The DUF2560 family protein from Morganellaceae poses a mixed chemical problem. Its largely helical site sets leucines, a valine and a phenylalanine among charged side chains of both signs, so a binder has to cover a greasy surface while accommodating the charges around it.

The target sequence is: MSEVLTSDYIRAELYGITGYDNTAARKAIEFVNDEPRKFDLFKRLWPKNPNQAPMVQAETVITKVKEAEALLFEPITKATK

The starting binder is a nanobody: QVQLAESGGGLVQAGGSLRLSCAASGRSFLDQPMGWFRQAPGKERDFVAGISWGGYRSYYADSVKGRFTITRDNYKNTLYLQMDSLKPEDTAVYYCKGVDIDESSLEPYEVWGQGTLVTVSS

All structures and outcomes here are computed rather than measured, and real binding may differ. Numbering runs sequentially along each chain, without an antibody scheme. Each design is built on the best one so far, the reference, which at first is the starting nanobody.

Per the model, S52T/G54S/Y56R probably leaves recognition of the target intact. In CDR2, T52 now rests against target F73, S54 stays peripheral, and R56 replaces the tyrosine's packing on target E35 with a salt bridge. However, binder D31 loses its salt bridge to target R37, and binder W53 its hydrogen bond to the backbone of target V65. Gains and losses may cancel, and the reference stands.

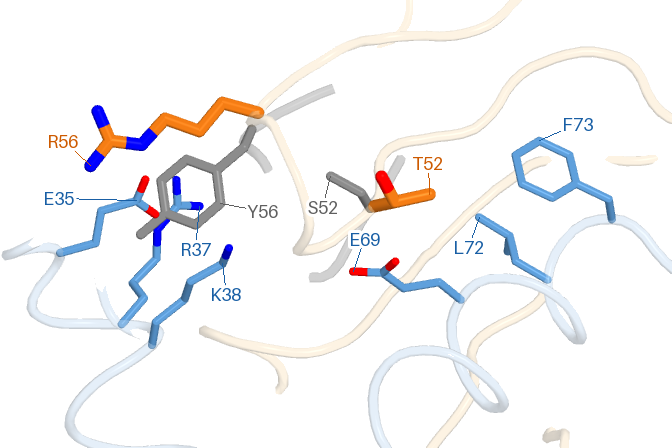
Y56R and S52T near target E35, E69 and F73, with old side chains in gray, new ones in orange and target residues in blue. Only one of the repeated predictions is pictured each time, with dashes for its possible hydrogen bonds; only those that persist from model to model count as bonds in the text.

With I51F/I101L/L106P, predicted affinity falls sharply. Binder position 51 only grazes target L72 either way, and in CDR3, L101 keeps the isoleucine's partners, target L45, K64, V65 and A68. Binder P106, though, gives up the leucine's hold on target L45, and binder D100 loses its salt bridge to target R44. Proline may reshape the loop as well as uncover a hydrophobic patch, but its effect is not isolated.

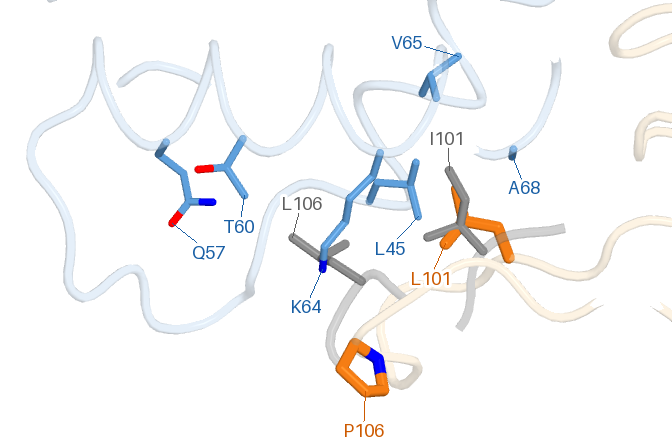
I101L and L106P with target L45, K64, V65 and A68.

Introducing R27K/G54T/D100Y keeps the computed affinity about where it is. Binder position 27 has no steady contact before or after. Binder T54 leans on target R37 and hydrogen-bonds to it through the backbone, while Y100 forfeits the aspartate's salt bridge to target R44. One arginine contact seems to pay for the other, and the swaps are not kept.

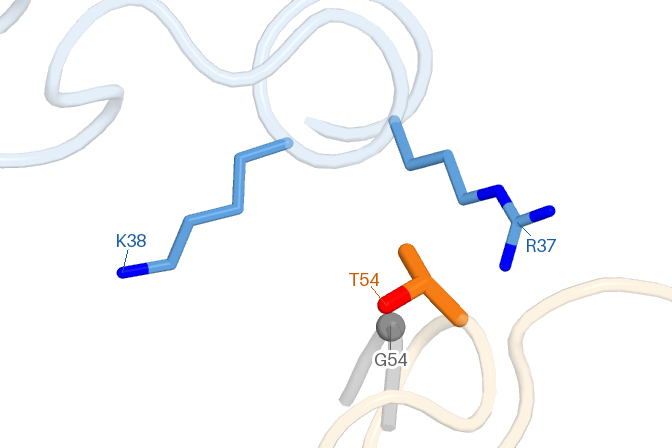
G54T beside target R37 and K38.

If D31Q goes ahead, the reference is predicted to be outperformed. This CDR1 aspartate forms a salt bridge with target R37, whereas glutamine only brushes target R37, D40 and L41. Giving up an ion pair looks costly, but exposed pairs are often worth little, and a neutral amide may sit more comfortably near the acidic target D40. D31Q is carried forward.

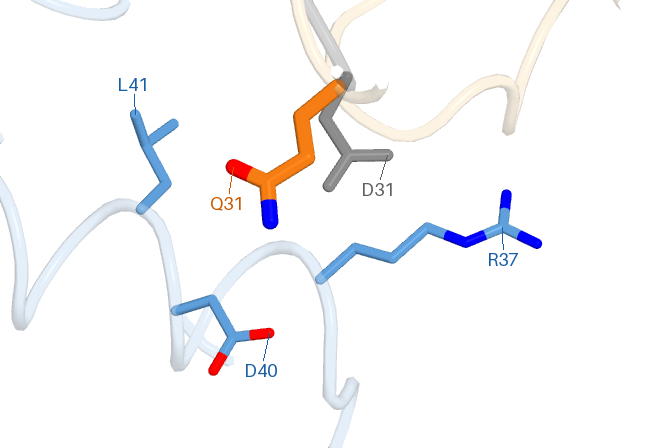
D31Q with target R37, D40 and L41.

P33I/I101V/E103K is worth a look, because it impairs modelled binding. Binder E103 lies along target R44 and pairs with its charge, which lysine cannot do. At binder position 33, isoleucine contacts target E69 in place of L72, and the shorter V101 no longer reaches target A68. Framework F37 also comes away from target F73, E74 and P75, so the cost may be spread across the interface.

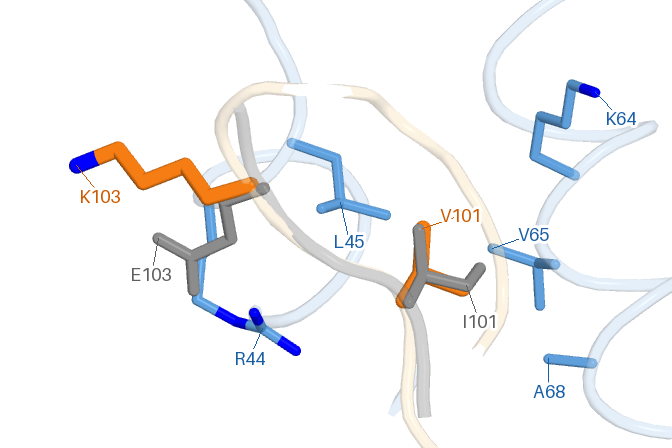
I101V and E103K with target R44, L45, K64, V65 and A68.

Between the reference and the P33A/S52A/Y59S design, the better predicted binder is the reference. All three side chains shrink. Binder A33 scarcely reaches target L72, which the proline covers, while A52 stays marginal and S59 still meets target F73. Binder F37 loses target E74 and P75, and the binder G54 backbone loses a hydrogen bond to target R37, suggesting a generally looser fit.

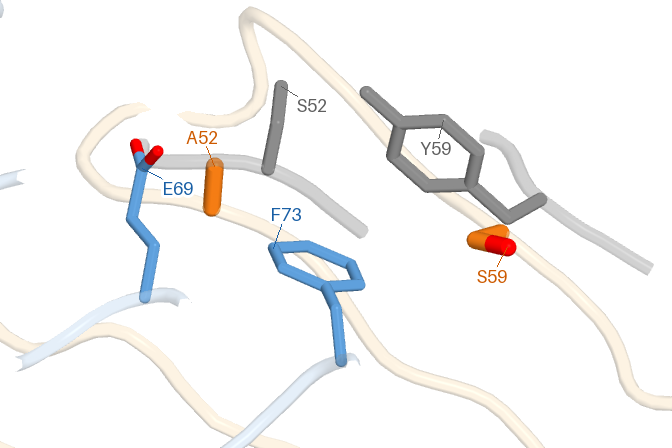
Y59S and S52A beside target E69 and F73.

According to the model, Q31D/W53F/E103P probably impairs recognition. Binder D31 regains its salt bridge to target R37 but sits close to the like charge of target D40. Binder F53 keeps the tryptophan's packing partners without its hydrogen bond, and P103 surrenders the glutamate's salt bridge to target R44. Any of these could contribute.

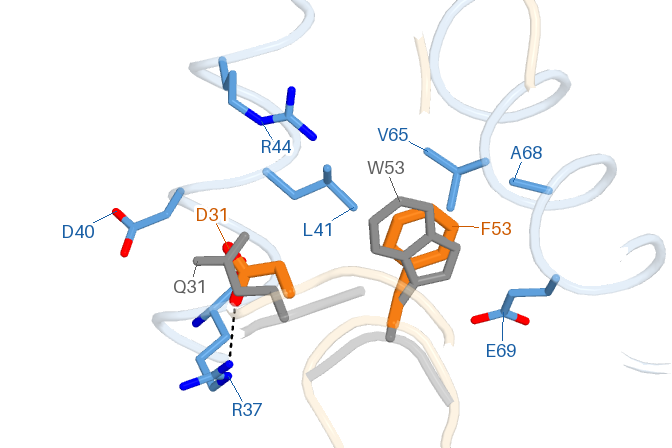
W53F and Q31D with target R37, D40, L41, V65, A68 and E69.

With W53F alone, affinity is expected to decrease. Both rings fit against target L41, V65, A68 and E69, but only the indole has an NH to donate to the backbone of target V65. Binder D100 also loses its salt bridge to target R44, and binder E103 its packing there. In this background, the smaller ring apparently costs both a hydrogen bond and some of the fit of CDR3.

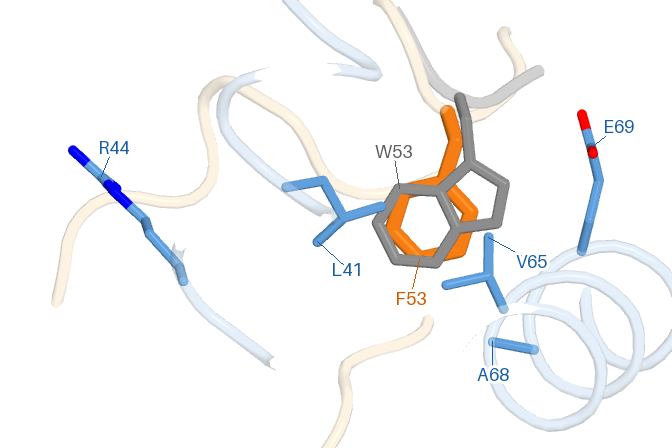
W53F among target L41, R44, V65, A68 and E69.

Introducing P33H/K97E/E110Y greatly lowers predicted affinity, and the model cannot place the binder with confidence. In the reference, binder K97 hydrogen-bonds to the backbone of target L71, L72 and E74, where a helix ends. Exposed carbonyls at a helix end suit an ammonium group and should repel a carboxylate. That makes K97E a suspect, although binder P33 on target L72 and binder E110 on target L71 and T77 are replaced too.

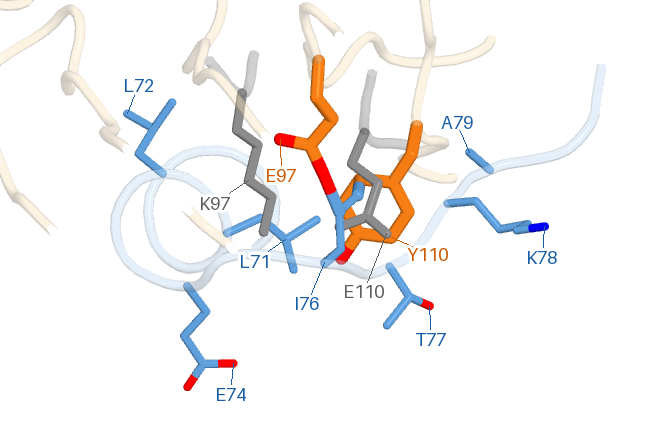
E110Y and K97E with target L71, L72, E74, T77 and K78.

If P33A/S52K/W53F goes ahead, the model expects it to outperform the reference. Where serine hardly reaches target E69, binder K52 lies against both E69 and F73 of the target. Lysine plausibly suits this spot, offering methylenes to the ring and a positive charge near the acid. Binder A33 maintains contact with target L72, and F53 occupies the tryptophan's site without the bond to target V65.

W53F alone is unfavorable and P33A has appeared in a losing design, so context evidently matters. S52K is the tempting explanation, but no design isolates it. All three swaps join D31Q in the reference.

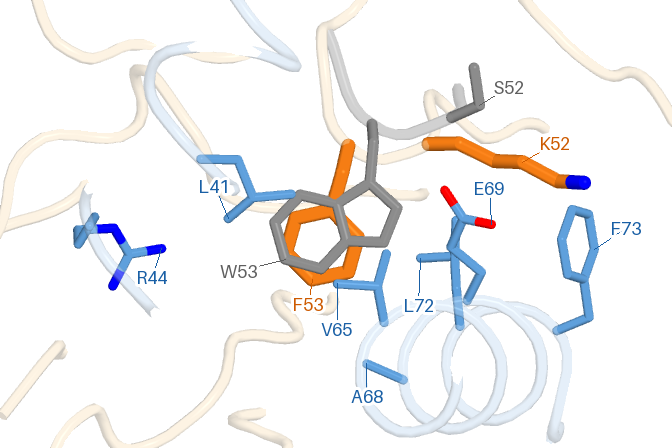
W53F and S52K with target L41, V65, A68, E69 and F73.

M34L deserves a look, because it hardly moves predicted binding. Either side chain at this CDR1 position only skims target L72. The binder I101 backbone gains a hydrogen bond to target R44 while binder E110 loses one to target T77, apparently an even trade. The reference is unchanged.

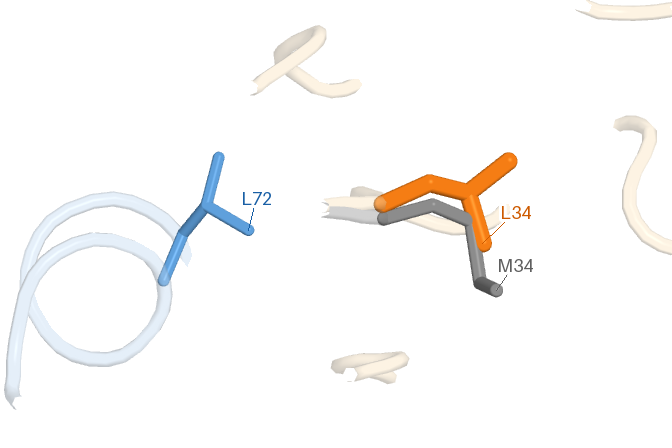
M34L beside target L72.

Of the reference and the G35R/G54I/Y59V design, the reference is by far the better predicted binder. The variant has no reliable placement, so only the old contacts offer clues. Binder G35 and G54 lie at the edge of target L72 and R37, respectively, and binder Y59 rests on target F73. Position 54 has accepted serine and threonine in other combinations; an arginine at 35 may crowd the hydrophobic center, though that is a guess.

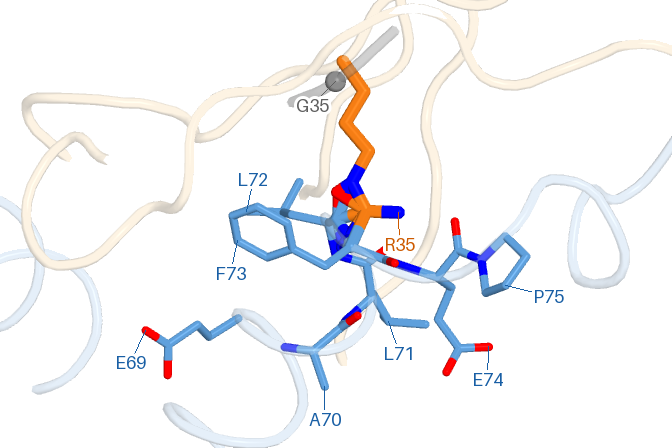
G35R with target E69, L71, L72, F73 and E74.

Per the model, K97T/E103Y/E110Y probably impairs recognition severely, again leaving no trustworthy complex. Threonine is likely too short to reach the target L71 and E74 backbone as binder K97 does. The tyrosines replace the glutamates that form a salt bridge with target R44 and a hydrogen bond with target T77. CDR3 thus sheds several polar anchors at once, and their shares cannot be separated.

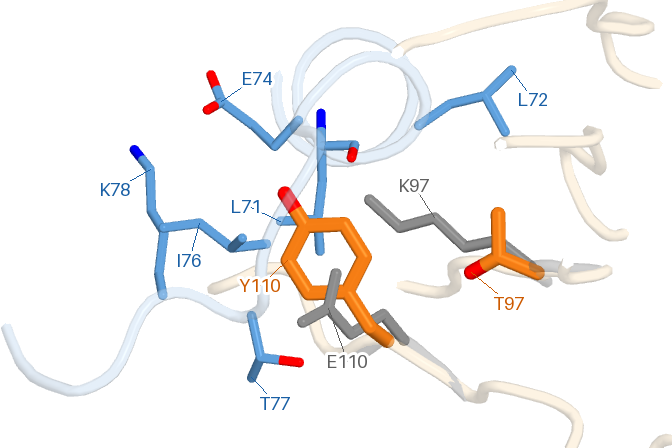
E110Y and K97T, laid onto the earlier design's pose, with target L71, L72, E74, T77 and K78.

With Q31H/K52E/K97F, computed affinity drops steeply. Binder F97 packs against target L71, L72 and P75 but cannot make the lysine's backbone hydrogen bonds. Binder E52 puts a negative charge beside target E69 and loses target F73, while H31 remains peripheral. The added hydrophobic contact does not rescue the design, which fits a preference for lysine at both 52 and 97.

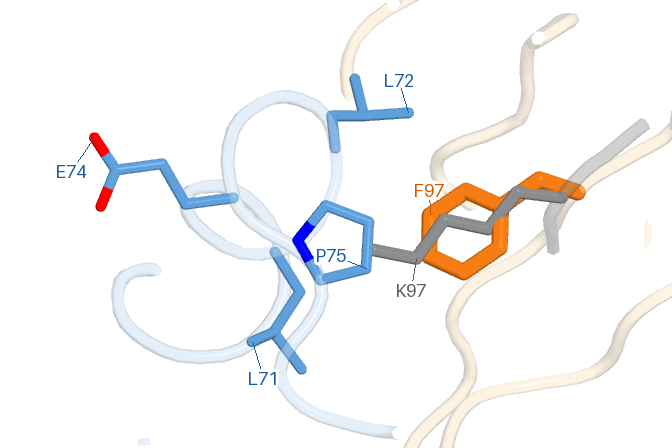
K97F with target L71, L72, E74 and P75.

Introducing F53K/G54E/Y109K lowers expected affinity a long way, and no dependable binding geometry emerges. Binder G54 and Y109 make only glancing contacts in the reference, whereas F53 nestles among target L41, V65, A68 and E69. Putting a charge into that mostly nonpolar patch is a likely cost, though the other swaps may add to it.

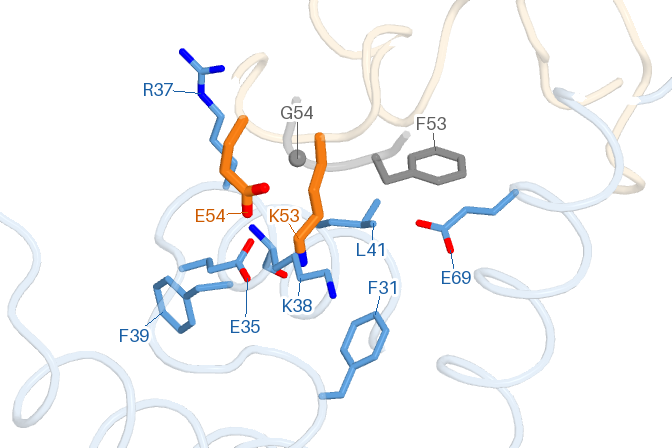
F53K and G54E, laid onto the earlier design's pose, with target E35, R37, K38, L41 and E69.

If F29I/Q32L/M34L goes ahead, the reference is predicted to be surpassed. The swapped residues' own contacts do not explain this: binder positions 29 and 32 have no steady target contact, and 34 still just skims target L72. Elsewhere, binder R27 now packs against target R44, binder L30 against target R37, and binder K97 regains its hydrogen bond to the target L72 backbone. Since M34L alone is neutral, the other swaps or the combination may reposition CDR1. All three are kept.

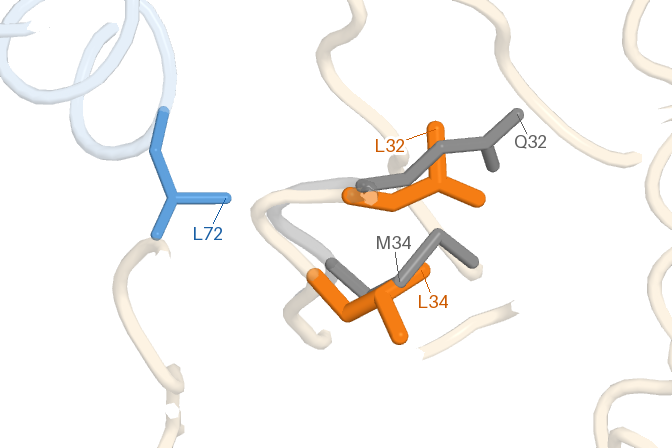
M34L and Q32L with target L72.

This design, carrying F29I/D31Q/Q32L/P33A/M34L/S52K/W53F, is the best overall. It has a confidently modelled interface and is predicted to bind far better than the start.

Its sequence is: QVQLAESGGGLVQAGGSLRLSCAASGRSILQLALGWFRQAPGKERDFVAGIKFGGYRSYYADSVKGRFTITRDNYKNTLYLQMDSLKPEDTAVYYCKGVDIDESSLEPYEVWGQGTLVTVSS

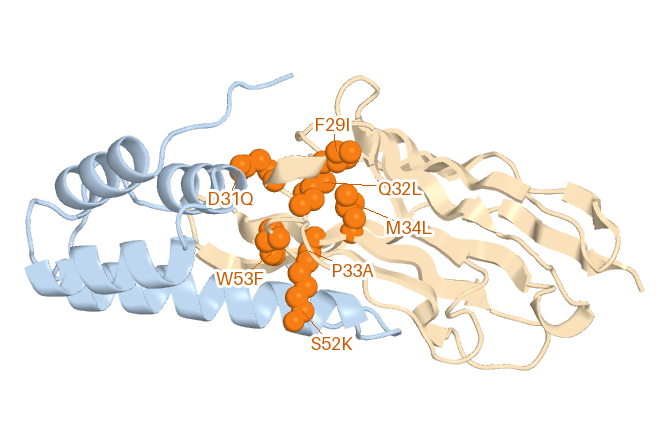
The whole final complex, with the target in pale blue, the binder in pale orange and side chains that differ from the start as orange spheres.

The predictions favor a binder that covers the target's hydrophobic face with nonpolar side chains. An aromatic ring at binder 53 sits against target L41, V65 and A68, with tryptophan preferred in the direct comparison and phenylalanine succeeding alongside A33 and K52. Binder A33, F37, F47, Y59 and V99 cover target L72 and F73, binder I101 and L106 cover target L45, and binder W112 meets target P75.

Around that core, they favor matched polar groups on the binder: lysine at 97 for the backbone at the target's helix end, lysine at 52 beside target E69, glutamate at 103 for target R44, glutamate at 110 for target T77, and neutral glutamine over aspartate at 31. Aliphatic residues at binder 29, 32 and 34 may help indirectly. Mostly on the evidence of combined swaps, the predictions argue against replacing binder K97 or E103, and against an acid at 52, a charge at 53, a bulky residue at 35 or proline at 106.